Our target is bacterial holo-[acyl-carrier-protein] synthase: MSTVLGLGLDVVDLARFARVHARHGARLERRLCGETPLRALSGAARSTHLAGLFAAQEAVLKALGTGWAEGLSPRQVVITHDPSGAPRVALTGAARERAARLGATRIHLSITHDRGVAAAVAILEGEPA

Our starting binder is a nanobody of 124 residues: QVQLVESGGGSVQAGGSLRLSCAASGSILDFAIMAWFRQAPGKGREGVAVIYFRPDVRDAVKGRFTISQDNAKNTLYLQMNSLKPEDTAMYYCAASDDPDLDAPFTSPEKYQYWGQGTQVTVSS

Backbone model:
Amino acid sequence: MSTVLGLGLDVVDLARFARVHARHGARLERRLCGETPLRALSGAARSTHLAGLFAAQEAVLKALGTGWAEGLSPRQVVITHDPSGAPRVALTGAARERAARLGATRIHLSITHDRGVAAAVAILEGEPA
Amino acid sequence: QVQLVESGGGSVQAGGSLRLSCAASGSILDFAIMAWFRQAPGKGREGVAVIYFRPDVRDAVKGRFTISQDNAKNTLYLQMNSLKPEDTAMYYCAASDDPDLDAPFTSPEKYQYWGQGTQVTVSS
Repeated sequence: MSTVLGLGLDVVDLARFARVHARHGARLERRLCGETPLRALSGAARSTHLAGLFAAQEAVLKALGTGWAEGLSPRQVVITHDPSGAPRVALTGAARERAARLGATRIHLSITHDRGVAAAVAILEGEPA
Repeated sequence: QVQLVESGGGSVQAGGSLRLSCAASGSILDFAIMAWFRQAPGKGREGVAVIYFRPDVRDAVKGRFTISQDNAKNTLYLQMNSLKPEDTAMYYCAASDDPDLDAPFTSPEKYQYWGQGTQVTVSS
């Protein structure tokens, strides 16, 4: 029987994110995505997309119950999109190990942005280990 | 050169509240991370609250302290509630240009910009 093992919600200020992104560029993108290719976006659309990815990464890390602890980082939460545009989550490194210890088998993710914020919610589902 | 100036410190009885402010001479959106650190006499600086792109506070003050910012006023805030004598310290505003900072509470050497501090004293 599968149950909810964790829930995370995160909100990102788009103006702050865009300013930091404009100033720090590739360093910020590497922090969030590592080697994972980004979609071919530019300008405000790219910044908004990245803010959504960051909100999603933080929501997943919160659902794992960790935040900034245990050597976790955003790039261990890989967000991709299927052909329908729906987000998918893959975990690597310490984030994967944490999810396995919790018994997580599914991660549900929703991402949106409107009126100056990007937001994401993540639900971990599985059987307690 | 960016300047950070703290204000709002003072003396308060245990259980009381204070709100610290940190005015920046430039846009606070230019920094990757902003934080509040504190330093008690004879101890090192320790982070108590940070904003990367969302607020976070360390466990010892979770539920009591809240970090926030006002972009229009270029000001960072620390709301401190339910103050305890152990919160007595000099409080510093700090900022970093490094977006790849993994230990924002425990890496004061990675923050490039610092205010001069504001004293908070909590008496029993």

We number sequentially along each chain, without an antibody numbering scheme. The site on the target is largely helical and rich in arginine, including Arg16, Arg19, Arg23, Arg27, Arg30 and Arg31. Among these charges sit His24 and the hydrophobic Phe17, Val20, Leu28 and Phe54, while a loop contributes Trp68 and Ala69.

Every structure and binding effect I describe is computed rather than measured. We compare each mutant with the baseline, meaning the best design so far.

## Mutant 1: Asp56 and Val57

With threonine in place of Asp56 and tyrosine in place of Val57, both in CDR2, the predicted association with the target improves greatly. The starting nanobody has no reliable placement, but now it settles with its Thr56 against the target's Trp68. Its Tyr57 finds no lasting partner. Threonine may suit an aromatic neighbour better than a charged aspartate does, though we cannot credit either swap alone. Both go forward as the new baseline.

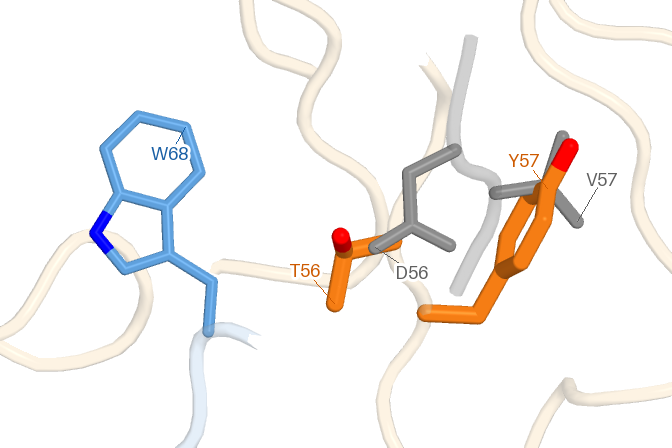
Threonine and tyrosine replace binder Asp56 and Val57, shown with target Trp68, with old side chains gray, new ones orange and target residues blue. Throughout, dashed lines are the polar contacts of just the one model drawn; the text goes by what most predictions agree on, which may be fewer bonds.

## Mutant 2: Ala103

Predicted binding with glycine in place of Ala103, in CDR3, worsens sharply. The alanine makes no steady contact with the target, so contacts don't explain why the mutant lacks a dependable pose. Perhaps glycine makes the loop too flexible. We keep alanine.

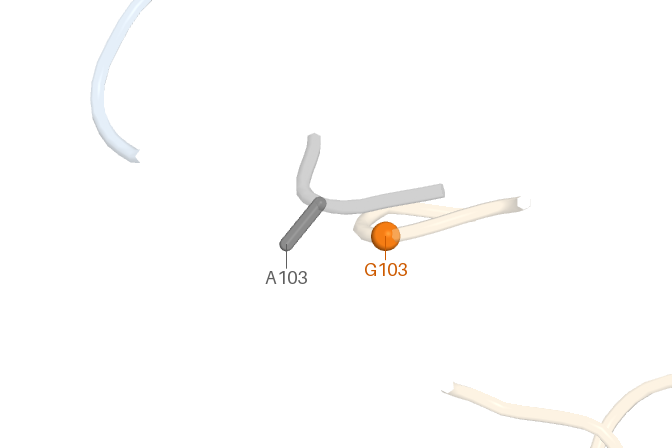
Glycine replaces binder Ala103, with no target residue near enough to draw.

## Mutant 3: Pro99

Here we evaluate isoleucine in place of Pro99, in CDR3, and the result is modelled as a far looser binder than the baseline. The proline rests against the target's His24, Arg27 and Leu28, with a backbone hydrogen bond to Arg31. With isoleucine, no convincing complex emerges. Hydrophobicity alone seems insufficient, and the ring may be shaping the loop. Proline stays.

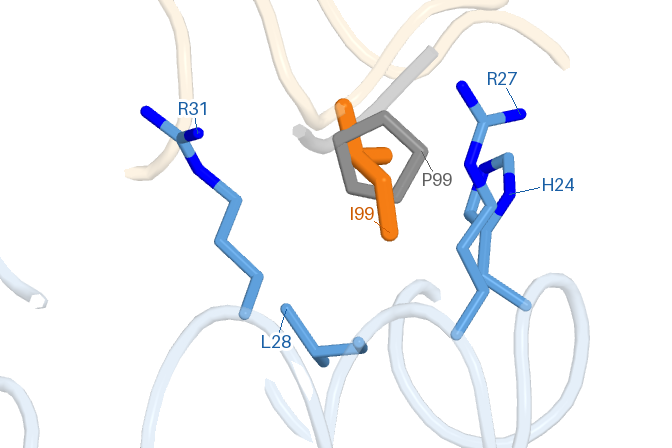
Isoleucine replaces binder Pro99 beside target His24, Arg27, Leu28 and Arg31.

## Mutant 4: Phe31 and Pro99

With aspartate in place of Phe31 and glutamate in place of Pro99, the computed interaction suffers badly. In the baseline, Phe31 of CDR1 lies against the target's Val20 and Arg23 and makes a backbone hydrogen bond to His24. The mutant cannot be placed reliably. Acids might seem natural among so many arginines, but these probably sacrifice nonpolar packing by both rings. We cannot separate their effects, and we keep neither.

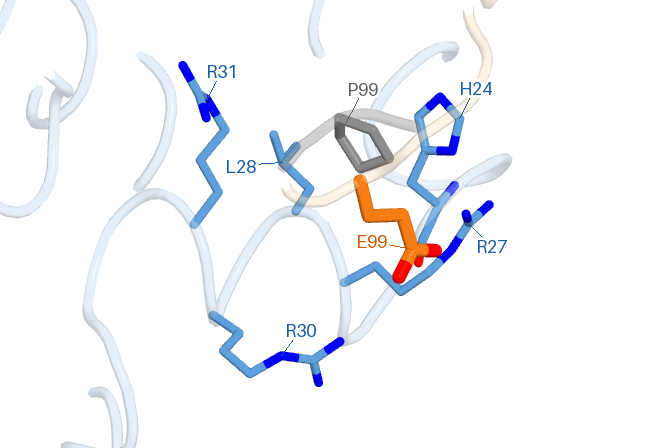
Glutamate replaces binder Pro99, laid onto the earlier pose near target His24, Arg27, Leu28, Arg30 and Arg31.

## Mutant 5: Asp97

The swap is tryptophan in place of Asp97, in CDR3, and the prediction is much weaker binding than the baseline. The aspartate forms a salt bridge with the target's Arg23 and a backbone hydrogen bond to Arg27. Tryptophan instead presses against target Val20, His24, Arg27 and Leu28, and hydrogen bonds to His24.

The nanobody shifts, bringing its Tyr52 against target Arg31, while CDR1 loses backbone hydrogen bonds to target Arg16 and His24. The new packing apparently cannot repay those losses and the missing salt bridge, so aspartate remains.

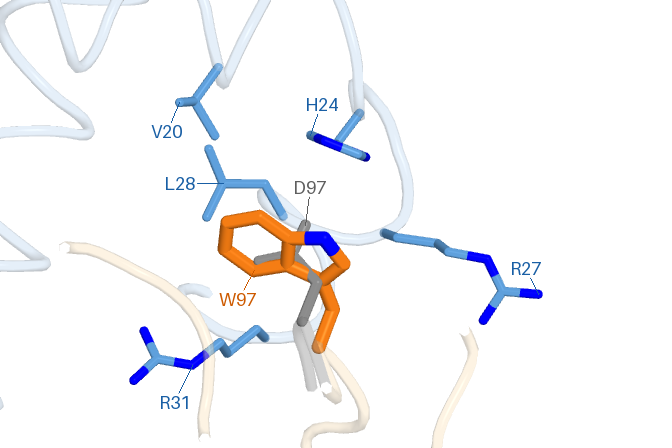
Tryptophan replaces binder Asp97 near target Val20, His24, Arg27, Leu28 and Arg31, with the old binder laid onto the new pose.

## Mutant 6: Asp30

With asparagine in place of Asp30, in CDR1, the modelled association deteriorates severely. The aspartate pairs with the target's Arg19 and makes a backbone hydrogen bond to Arg16. Asparagine has nearly the same shape, yet leaves the pose uncertain, which suggests that the negative charge matters. We retain the acid.

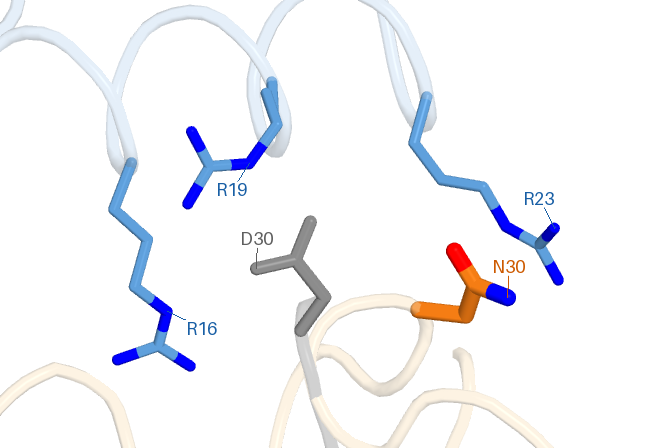
Asparagine replaces binder Asp30, laid onto the earlier pose near target Arg16, Arg19 and Arg23.

## Mutant 7: Asp97 again

Binding with leucine in place of Asp97 is predicted to worsen greatly. Leucine touches the target's His24 but gives up the salt bridge to Arg23 and the backbone bond to Arg27. The nanobody moves again, and CDR1 trades backbone hydrogen bonds to target Arg16 for packing against it. Hydrophobic residues of quite different sizes now point to the lost charge as a likely cause. The baseline stands.

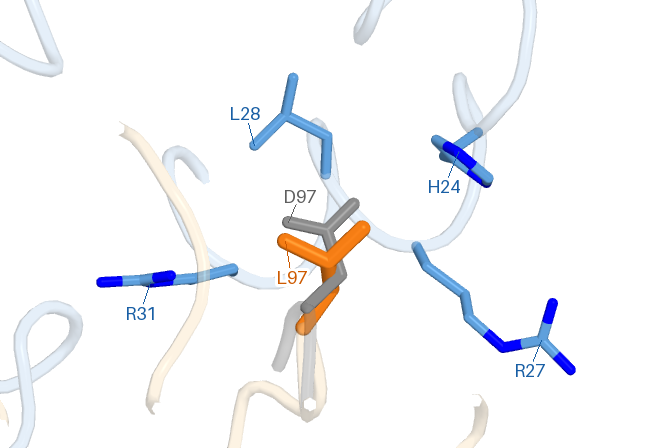
Leucine replaces binder Asp97 near target His24, Arg27, Leu28 and Arg31, with the old binder laid onto the new pose.

## Mutant 8: Leu101

Now we evaluate phenylalanine in place of Leu101, in CDR3, and the result is a tighter predicted binder than the baseline. Leucine makes backbone hydrogen bonds to the target's Arg31 and Trp68, and phenylalanine keeps only the bond to Arg31.

Nearby, binder Asp97 gains a hydrogen bond to target His24, and binder Asp100 gains a salt bridge with target Arg30, although the binder's Phe31 and Tyr52 lose backbone bonds. The benefit may therefore be indirect, arising from how the loop presents its acids. Phe101 joins the baseline.

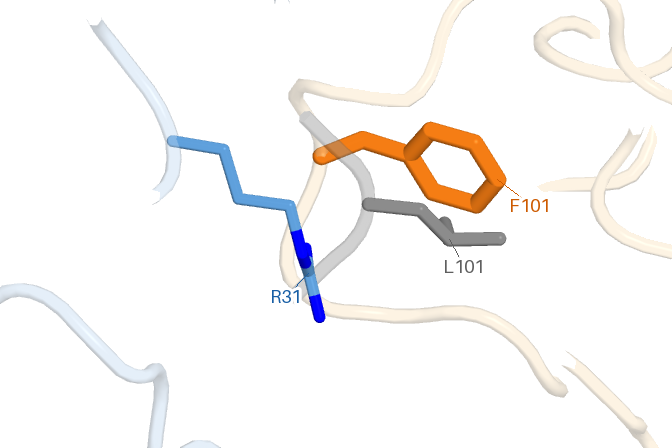
Phenylalanine replaces binder Leu101 beside target Arg31.

## Mutant 9: Pro99 again

With valine in place of Pro99, the modelled interaction suffers heavily. Valine keeps proline's contacts with target His24, Arg27, Leu28 and Arg31, but the pose changes. Binder Asp30 now pairs with target Arg23 and loses its salt bridges with Arg16 and Arg19. As with isoleucine, I suspect that proline's constrained backbone helps position the whole binder. We discard the swap.

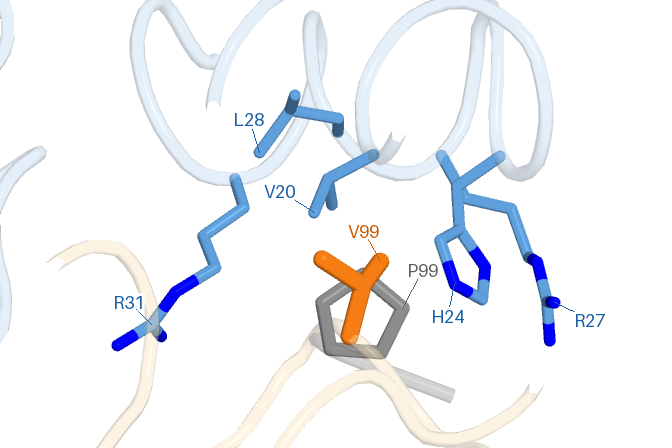
Valine replaces binder Pro99 among target Val20, His24, Arg27, Leu28 and Arg31.

## Mutant 10: Leu29 and Phe31

The swaps are proline in place of Leu29 and methionine in place of Phe31, and the computed verdict is greatly weakened binding. The leucine only grazes target Arg16, and proline makes no lasting contact. Methionine makes a backbone hydrogen bond to that arginine but loses the packing that phenylalanine has in this baseline, against target Arg19, Val20 and Arg23.

Among other rearrangements, the binder's Asp30 and Phe53 lose contacts with target Arg16. The missing aromatic ring, a distorted CDR1, or both could be responsible. Neither swap goes forward.

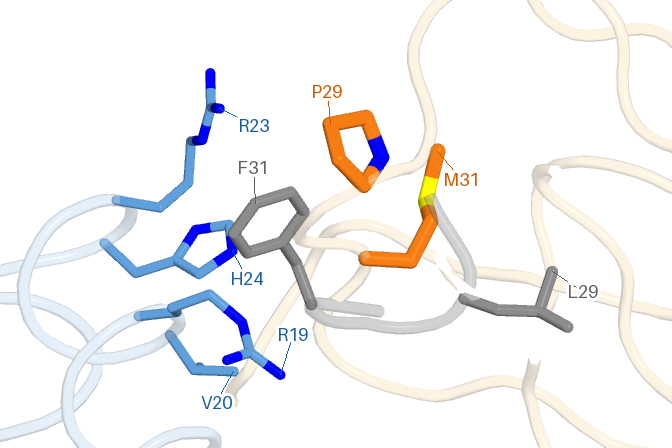
Proline and methionine replace binder Leu29 and Phe31, shown with target Arg19, Val20, Arg23 and His24.

## Mutant 11: Asp97 alongside Phe101

With tryptophan in place of Asp97, this time alongside Phe101, the predicted association again deteriorates steeply. Here the aspartate engages target His24 as well as Arg23 and Arg27, and tryptophan yields no trustworthy pose. A small acid seems preferred in either background, so we keep it.

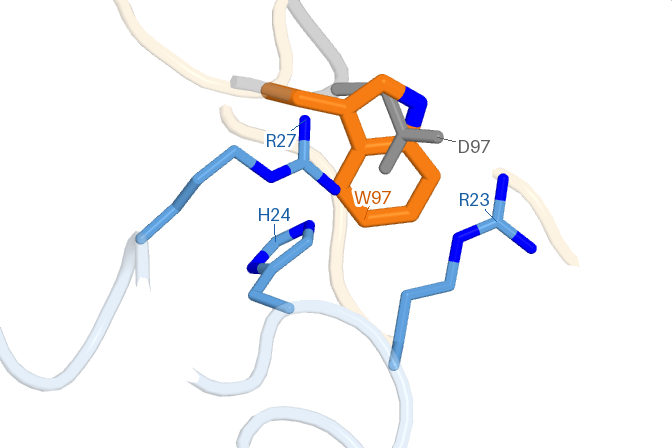
Tryptophan replaces binder Asp97, laid onto the earlier pose near target Arg23, His24 and Arg27.

## Mutant 12: Asp98

Computed binding with glutamine in place of Asp98, in CDR3, worsens drastically. The aspartate merely brushes target Arg27, so direct contacts hardly explain why the mutant has no clear placement. The acid may support the loop's shape or attract the arginines from a distance. Asp98 stays.

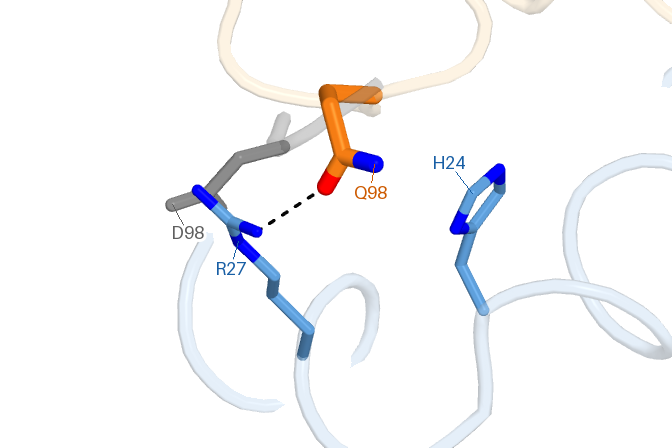
Glutamine replaces binder Asp98 near target His24 and Arg27.

## Mutant 13: Phe31 alone

We evaluate glutamine in place of Phe31, and the mutant is expected to bind far more loosely than the baseline. The ring lies against target Arg19, Val20 and Arg23, and without it the nanobody finds no definite position. This swap isolates position 31. A broad nonpolar face probably suits the valine and the arginines' hydrocarbon stems, consistent with the earlier aspartate and methionine mutants. We keep phenylalanine.

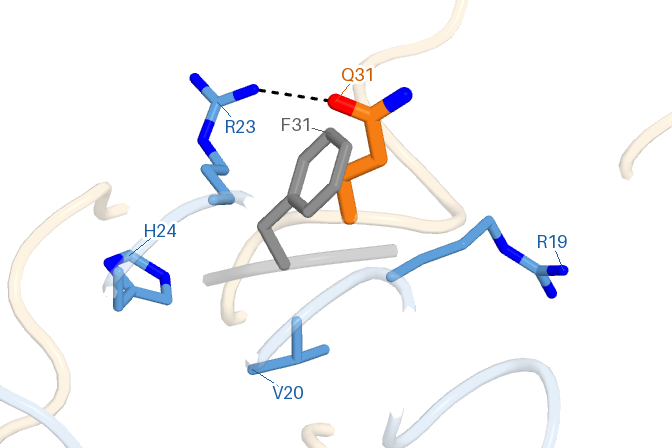
Glutamine replaces binder Phe31 beside target Arg19, Val20, Arg23 and His24.

## Mutant 14: Phe53

With arginine in place of Phe53, in CDR2, the predicted interaction suffers greatly. The phenylalanine nestles among the target's Val12, Arg16, Phe17, Val20 and Phe54, while the mutant gives no credible complex. Arginine would put a positive charge into a mostly hydrophobic patch beside another arginine, which plausibly explains the loss. The baseline is unchanged.

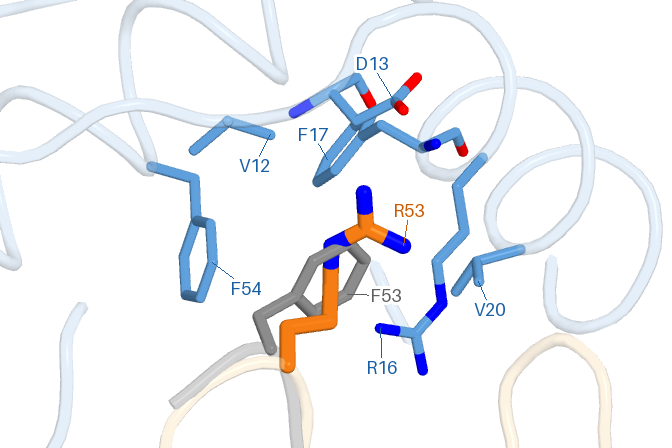
Arginine replaces binder Phe53, laid onto the earlier pose among target Val12, Asp13, Arg16, Phe17, Val20 and Phe54.

## Mutant 15: Tyr52

The swap is phenylalanine in place of Tyr52, in CDR2, and the prediction is greatly improved binding over the baseline. Tyrosine contacts target Val20 and Trp68, whereas phenylalanine contacts Val20 and Leu28. Removing the hydroxyl probably lets the ring sit more comfortably against these nonpolar side chains.

Meanwhile, binder Phe101 comes to rest on target Trp68, and binder Phe31 regains its backbone bond to target His24. There are costs: the binder's Asp30 and Asp102 lose salt bridges with target Arg16 and Arg75, respectively, and its Asp97 loses the hydrogen bond to target His24. We carry Phe52 forward.

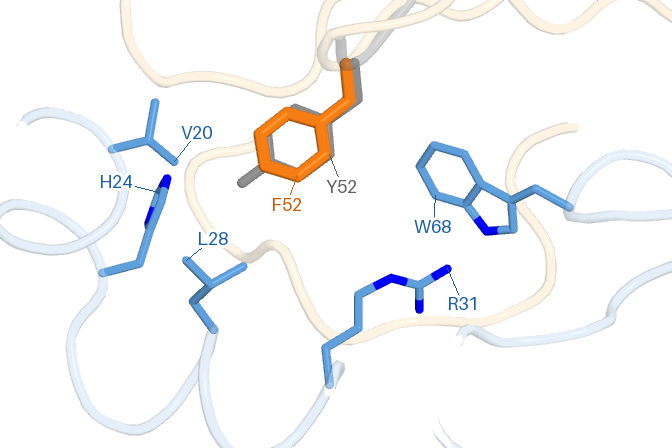
Phenylalanine replaces binder Tyr52 near target Val20, His24, Leu28, Arg31 and Trp68.

## What this target wants

The best design overall carries Thr56, Tyr57, Phe101 and Phe52: QVQLVESGGGSVQAGGSLRLSCAASGSILDFAIMAWFRQAPGKGREGVAVIFFRPTYRDAVKGRFTISQDNAKNTLYLQMNSLKPEDTAMYYCAASDDPDFDAPFTSPEKYQYWGQGTQVTVSS

It has a confidently modelled interface and is predicted to bind far better than the start.

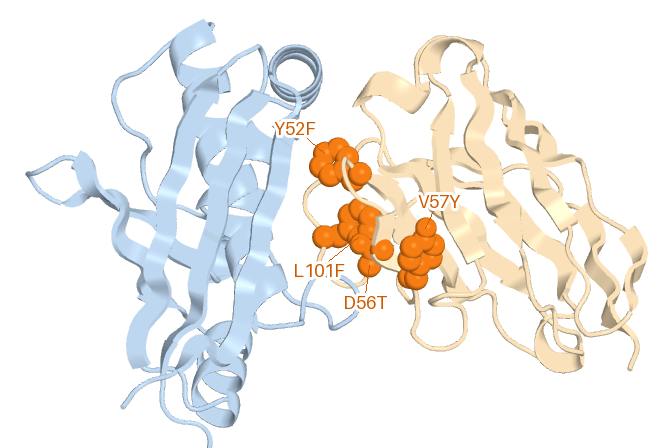
The whole final complex shows the target in pale blue and the binder in pale orange, with side chains that differ from the start as orange spheres.

The predictions favor aromatic packing combined with well-placed acids. On the binder, they favor phenylalanine at 31, 52 and 53, gathered around target Val20, and at 101, against target Trp68. Binder Thr56, tested only together with Tyr57, also meets that tryptophan, as do the untested Ile33, Val50 and Pro104.

They favor aspartate at binder positions 30 and 97, facing target Arg19 and Arg23. The binder's Asp100, Asp102 and Arg54 make further salt bridges, though no swap tests them. In CDR3, the predictions also favor keeping Pro99, Asp98 and Ala103, possibly for the loop's shape.

What they disfavor is neutralizing the tested acids in CDR1 and CDR3, putting polar or charged side chains at binder positions 31 and 53, and adding local packing that displaces the rest of the nanobody.